Nanobody variants against a fungal phosphoglycolate phosphatase

The starting design is a nanobody (VHH) that sits against phosphoglycolate phosphatase from Dikarya using all three of its CDR loops and part of its framework. All structures and binding effects described here are computed, not measured.

Target sequence: MPRVKYILLDCDNTLCLSERLAFEACTDLTNEVLEKWGKPERYTVDQLLEDFVGHNFRGMLVGLQKKHGFTMTPEEVDAYVDRELGAVTAKLSEKCKPCPGVPEQLEWAKQQGYPMSVVSTSAKPRVVASVKKTGIDHYFKDEHIFSAATSMEKPSSKPDPAIYNFACEKLGVANKDTVTVEDSKSGATAAMRAGIPLIGYVGVYGIEEGKEKMEQMAKLLTEECKAAVIMYDWKEFPECLKKIESL

Starting design: EVQLVESGGRLVRTGGSLRLSCAASRFDFGDAIMGWFRQAPGKEREVVAAIDGDELFTWHADSVKGRFTISRDNAKNTVYLQMNSLKPEDTAVYYCAAKHGSKYEFSGYQYWGQGTQVTVSS

Computed backbone of the complex, before any changes:
Amino acid sequence: MPRVKYILLDCDNTLCLSERLAFEACTDLTNEVLEKWGKPERYTVDQLLEDFVGHNFRGMLVGLQKKHGFTMTPEEVDAYVDRELGAVTAKLSEKCKPCPGVPEQLEWAKQQGYPMSVVSTSAKPRVVASVKKTGIDHYFKDEHIFSAATSMEKPSSKPDPAIYNFACEKLGVANKDTVTVEDSKSGATAAMRAGIPLIGYVGVYGIEEGKEKMEQMAKLLTEECKAAVIMYDWKEFPECLKKIESL
Amino acid sequence: EVQLVESGGRLVRTGGSLRLSCAASRFDFGDAIMGWFRQAPGKEREVVAAIDGDELFTWHADSVKGRFTISRDNAKNTVYLQMNSLKPEDTAVYYCAAKHGSKYEFSGYQYWGQGTQVTVSS
């Protein structure tokens, strides 16, 4: 297989330990609401996930009022909904850490002459906050940080391959001549549908949930999303890339 | 374009069981989060159950825990709600909905069905 011409990188939970931290910001807002309305209950991240899975933020605020017996005006609900992105962005700017090994491996890839881009469905201010805080922003030209909200006219999200097709078009590369690193089923499915060779990163699941989840995701990304190789730790990235180029 | 179509709503007696189905056309569930919502007369629409794309996380409202079970069959592009031990308070229009996104996001549901009526008689 010829040398990879471009590396296309998912951001959230692939480059940056950002998804759980972003939810911590939502949890902080939830606890601020509870304090402001005189309620003694406080949530951890895990309790909020369990109690409000499948909700949007507005729906969570409605459910919170029912669960804890208080009332917000529509204007008060709107104000907290409007604060969500800013709170997430501020939290990431303050505390975001790279996935272990990422800065070292991006430097290695740069020294090897591999061009790199970011391909994310997250809002661009959030992605930029993460890559700046983690010290990896200088590996990417700003116009090569592709965000669904910034780059495309119509809303689209992974597993739709549209954002990958768009990125390849803008970079002037054929999909088959690139590689994607993805951690999620939706992102990996988008890459598969775009015809892009896939490295499935699962190390984040070992960090955040444990070995059993990590192995489940390794199997899922291989069997359902056709990952060419699974990466358990970013230190494996040069070997994973060599395997892609040997195909 | 995208359609979610609920079926299976009907009149049942208290203590009865019912299974709702939601099939998609022109929409691949993929790893979408699927949810069941309900709206009783004069009340706001509320989420009843949700299931993520890898089927490892399910959530049920406290009012239905132990009685209702969400499940999905991605090969058939279908999500289900098994409803047992039905009560008059479960009377509502039930809606299927779908969204893409991480479980760590409070994103909104992007696709909605038309609803199916469930009526539980005393």

Residues are numbered sequentially along each chain, not by an antibody scheme. In the binder's CDR1, D28 pairs with target R193 and D31 rests on target K185 and S186. CDR2 and the framework lie along target E50 to H55, and framework E46 pairs with target K66. CDR3 spans the helix bearing target E19 and F23 and the loop around target G54, and also reaches target P159 and E209. Each candidate is made from and compared with the reference, the best design so far, which is initially the starting design.

1. Y104→M, in CDR3, makes predicted binding much weaker. The tyrosine lies against target E19, R20, F23 and L49, a patch where a ring can cover both hydrophobic side chains and the carbon stems of charged ones. Methionine is flexible and lacks that flat face, which may explain the loss, but the variant cannot be placed reliably enough to read its contacts.

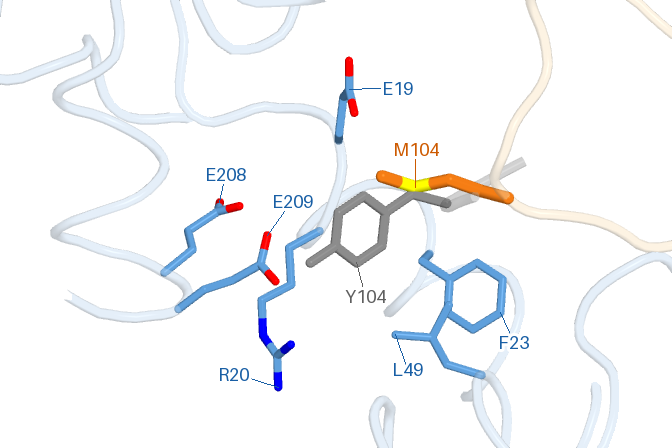
Y104→M is overlaid on the reference pose near target E19, R20, F23 and L49, with the old side chain gray, the new one orange and target residues blue. These views use one predicted model apiece and draw its polar contacts as dashes; the discussion ignores those that don't recur across predictions.

2. With K99→R + Y104→G, both in CDR3, predicted affinity falls. In the reference, K99 donates a hydrogen bond to the backbone of target H55. Arginine keeps the charge in a bulkier group, while glycine removes the side chain at 104 altogether. No dependable complex emerges, and this candidate alone cannot separate the two effects.

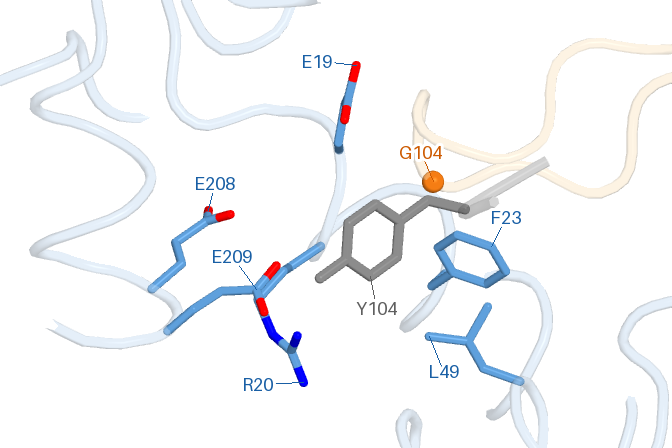
Y104→G is shown with target E19, R20, F23 and L49.

3. S107→Y, in CDR3, is expected to reduce affinity. The serine only grazes target H55 and N56. A tyrosine may be too large for this spot or may disturb the shape of CDR3, though the model leaves the variant's position uncertain.

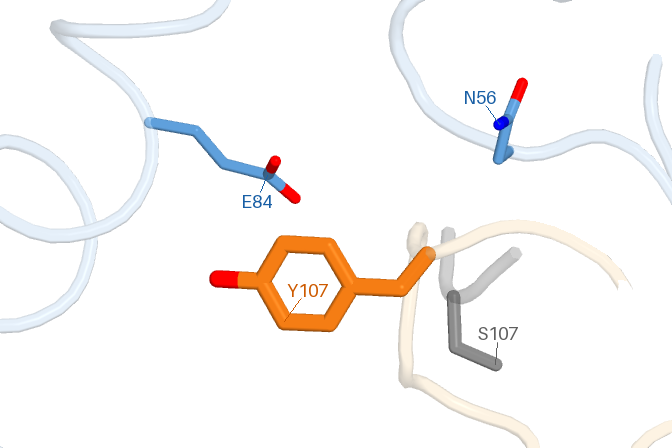
S107→Y is laid onto the reference pose beside target N56 and E84.

4. Predicted affinity falls sharply with D54→F + H100→E + Y104→F. Binder D54, in CDR2, has only glancing contact with target K213, M217 and L220, while H100, in CDR3, rests on target P159. The changes remove one negative charge, put another where the proline is met, and strip the hydroxyl from the ring at 104. Keeping that ring is not enough here, and without a trustworthy pose the cause stays open.

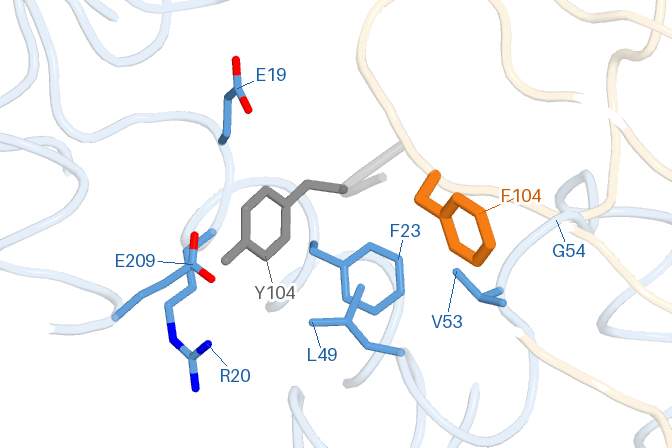
Y104→F is superimposed on the reference pose among target E19, R20, F23 and L49.

5. Y104→G on its own weakens predicted binding. Glycine has nothing with which to cover target E19, R20, F23 and L49, and it may also loosen CDR3. Its contacts are unresolved, but the result shows that this change could account for the decline in candidate 2. Methionine fares even worse, so hydrophobic bulk alone does not appear to replace the tyrosine.

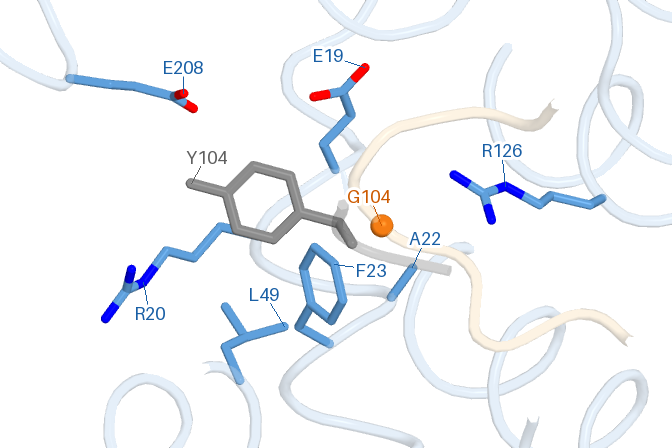
Y104→G appears with target E19, R20, A22, F23 and L49.

6. D28→S + G30→S + S102→L leaves the nanobody less likely to bind, by the model. In CDR1, D28 gives up the charge behind its salt bridge to target R193, and position 30 gains a hydroxyl near target K185. In CDR3, a leucine side chain cannot make the hydrogen bond that S102 offers target E19. Either polar loss could matter, but the changes are not separated and the new arrangement is unclear.

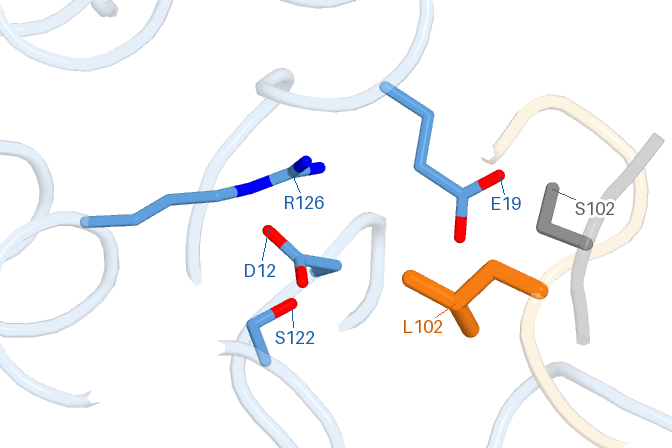
S102→L is drawn with target D12, E19, S122 and R126.

7. D54→F + H100→E + Y104→G is expected to hurt badly. The model finds no convincing placement, so the new contacts are unknown. The drop exceeds that of Y104→G alone, which suggests that the other two changes carry a cost, as candidate 4 also hints. It could come from losing the acid near target K213, the histidine on target P159, or both.

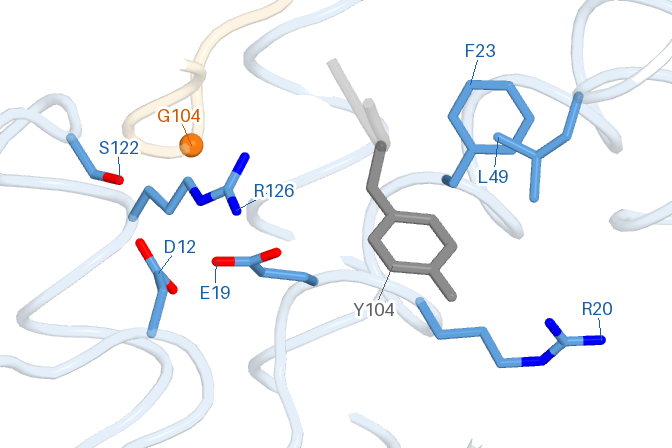
Y104→G is overlaid on the reference pose with target E19, R20, F23 and L49.

8. For Y104→I + F106→L, predicted binding is far weaker. Binder F106, in CDR3, nestles among target F23, C26, L48, F52, H55, N56, F57 and M60, and its backbone hydrogen-bonds to that of target F57. Both replacements are hydrophobic but smaller and not aromatic, so they plausibly fill their sites less well. No reliable structure is available to confirm this or to divide the blame.

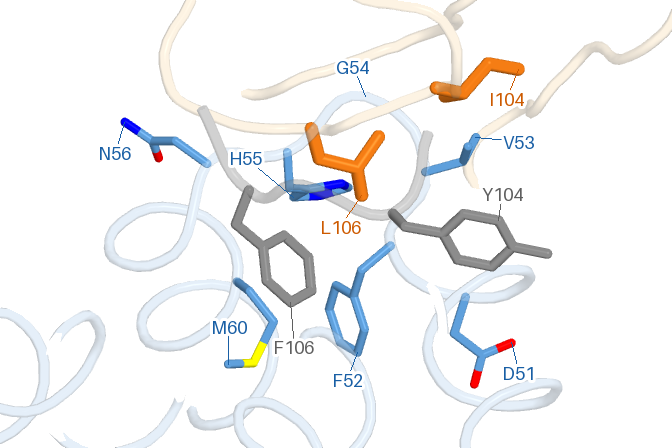
Y104→I + F106→L is laid onto the reference pose near target F52, H55, N56 and M60.

9. D54→F + K99→N + K103→R lowers predicted affinity. Binder K103, in CDR3, forms a salt bridge with target E209, which arginine could in principle keep. Asparagine at 99 may be too short to reach the backbone of target H55, and phenylalanine again removes the acid at 54. The variant's placement is too uncertain to judge among these. The starting design remains the reference.

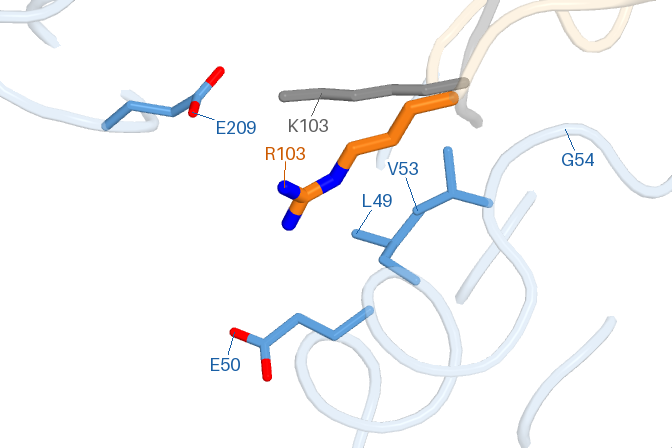
K103→R is shown with target L49, E50 and E209.

10. With F57→R, in CDR2, predicted affinity rises. The binder's phenylalanine has no lasting contact with the target, whereas the arginine leans on target V53. Its long carbon stem may suit the valine while the charged tip stays solvated. Elsewhere, binder D28 gains a salt bridge to target K185, binder A50 meets target V53, and binder Q110 hydrogen-bonds to target S157. Packing of binder D31 on target S186 and of F106 on target F52 is lost, so the benefit may partly reflect a resettling of the whole nanobody. This candidate becomes the reference.

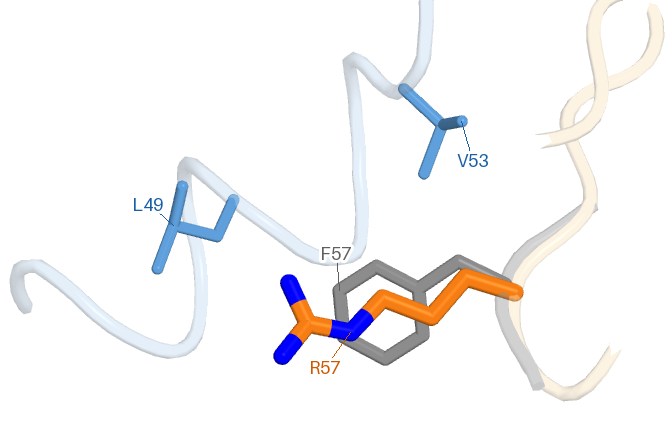
F57→R is shown near target L49 and V53, with the previous binder laid onto the new pose.

11. R26→G + G108→E is expected to enhance affinity. In CDR1, R26 only brushes target R193, and the glycine makes no persistent contact. In CDR3, G108 hardly reaches target N56, whereas the glutamate lies against it and forms a hydrogen bond, a natural pairing of carboxylate and amide. That is the likelier source of the gain, although neither change is tested alone. Binder F106 also regains target F52, while binder A50 leaves target V53. Both changes pass into the new reference.

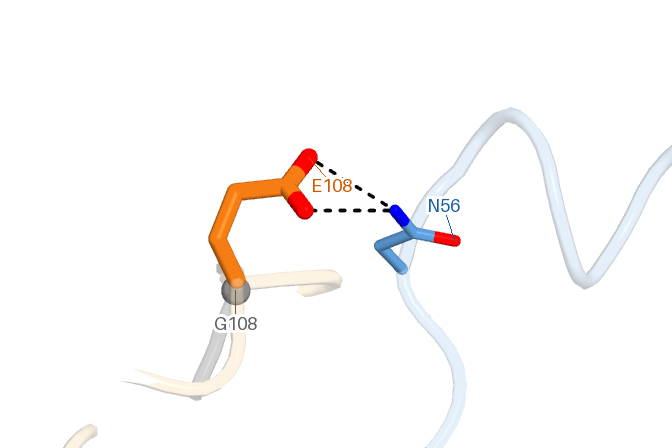
G108→E is drawn beside target N56.

12. Predicted binding is weaker with K103→R + Y104→W. The arginine keeps the salt bridge to target E209 and adds contact with target L49. The tryptophan keeps the tyrosine's partners and extends to target V45. These contacts do not explain the decline, though they show that touching more of the target need not help. Neither change is kept.

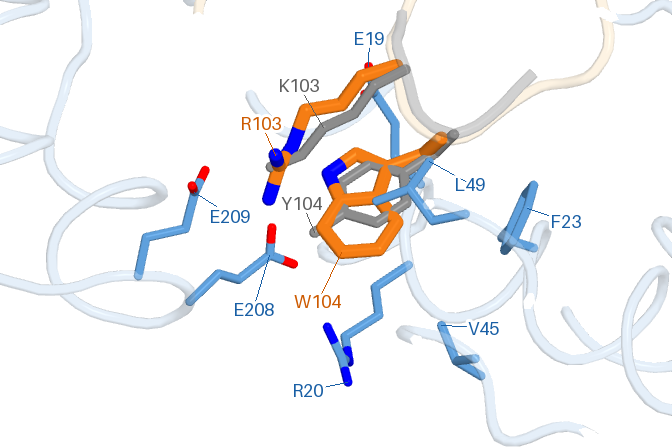
K103→R + Y104→W appears among target E19, R20, F23, V45, L49 and E209.

13. G26→R + G30→S + W59→S strengthens predicted binding. The restored R26 has no stable partner, while S30 turns a marginal approach to target K185 into a hydrogen bond. In CDR2, W59 bonds to the backbone of target D51 and lies on target V53 and H55; the serine instead bonds to the backbone of V53 and still packs against that residue. The new hydrogen bonds may outweigh both the lost bulk and a new like-charge approach of framework K65 to target K67, but no single change can be credited. All three are carried into the reference.

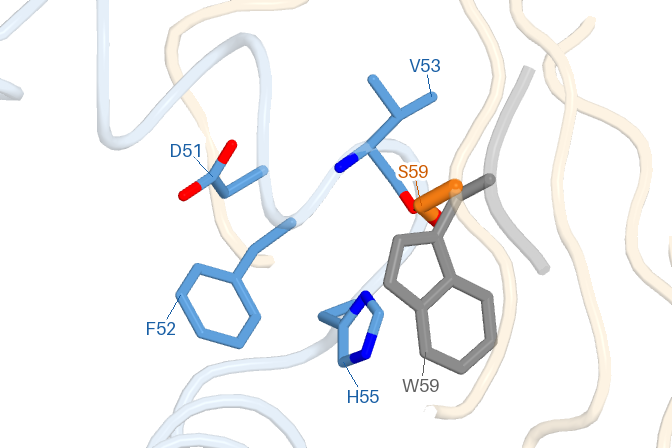
W59→S is shown with target D51, F52, V53 and H55.

14. S102→G, in CDR3, is expected to reduce affinity greatly. The serine's hydrogen bond to target E19 disappears, and glycine makes no consistent contact in its place. A new hydrogen bond from binder Y104 to target R20 does not compensate. The hydroxyl-to-carboxylate link therefore seems important, in keeping with candidate 6, although added loop flexibility may contribute. The reference stands.

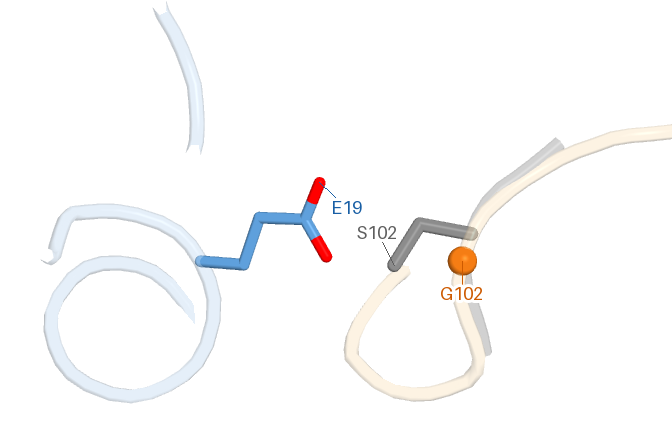
S102→G is drawn next to target E19.

15. F106→S makes the nanobody much less likely to bind, by the model. The serine hydrogen-bonds to target E84 and makes a backbone-to-backbone bond with target F57, and binder Y104 gains a hydrogen bond to target R20. However, the ring's packing in the pocket lined by target F23, C26, L48, F52, F57 and M60 is gone. Polar contacts apparently cannot make up for vacating this largely hydrophobic site, and the change is dropped.

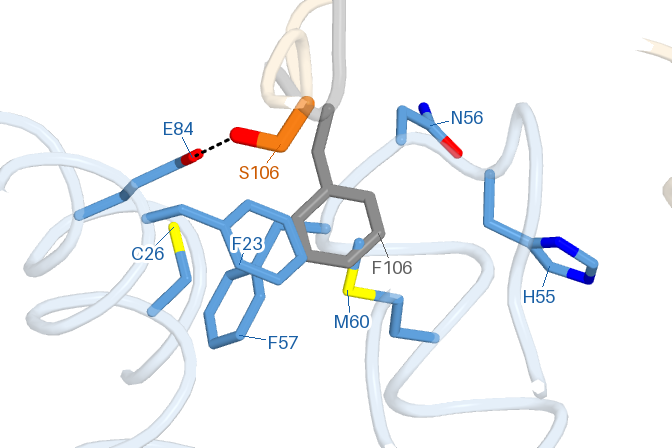
F106→S is shown with target F23, C26, F57, M60 and E84.

The best design overall is candidate 13, whose predicted binding is far stronger than that of the starting design and whose interface is modelled with confidence. It differs from the start by G30→S + F57→R + W59→S + G108→E, position 26 having returned to arginine.

Final design: EVQLVESGGRLVRTGGSLRLSCAASRFDFSDAIMGWFRQAPGKEREVVAAIDGDELRTSHADSVKGRFTISRDNAKNTVYLQMNSLKPEDTAVYYCAAKHGSKYEFSEYQYWGQGTQVTVSS

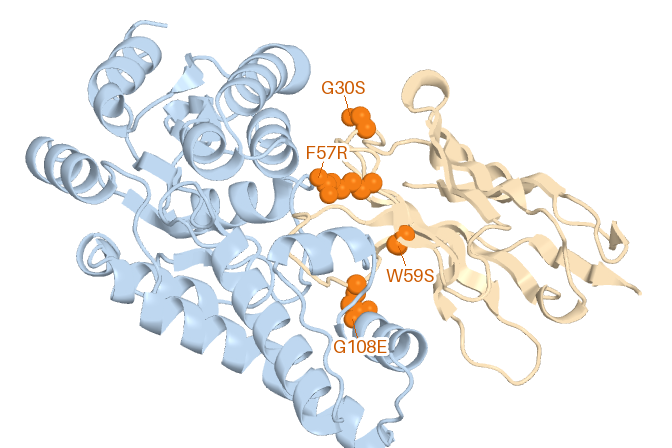
The whole final complex is shown with the target pale blue, the binder pale orange and the side chains that differ from the start as orange spheres.

Against this target, the predictions favor a binder anchored by CDR3. They call for phenylalanine at 106 in the hydrophobic pocket around target F23, F57 and M60, tyrosine at 104 across target E19, R20, F23 and L49, and a small hydrogen-bonding serine at 102 facing target E19. Single changes support each of these. Binder K99, H100 and K103, which meet target G54, P159 and E209 respectively in the final design, also seem worth keeping, though they are changed only in combinations.

Around that core, the predictions favor polar side chains on the binder: arginine at 57 and, with less certain individual credit, glutamate at 108 for target N56, serine at 59 for the backbone of target V53, and serine at 30 for target K185. The binder's acids at 28, 46 and 54 pair with target K185, K66 and K213. Like charges remain close between binder E55 and target E209 and between binder K65 and target K67, and relieving them is untested. The predictions disfavor giving up the aromatic rings at 104 and 106, removing the hydroxyl at 102, placing a bulky tyrosine at 107, enlarging 103 and 104 together, and combining D54→F with H100→E.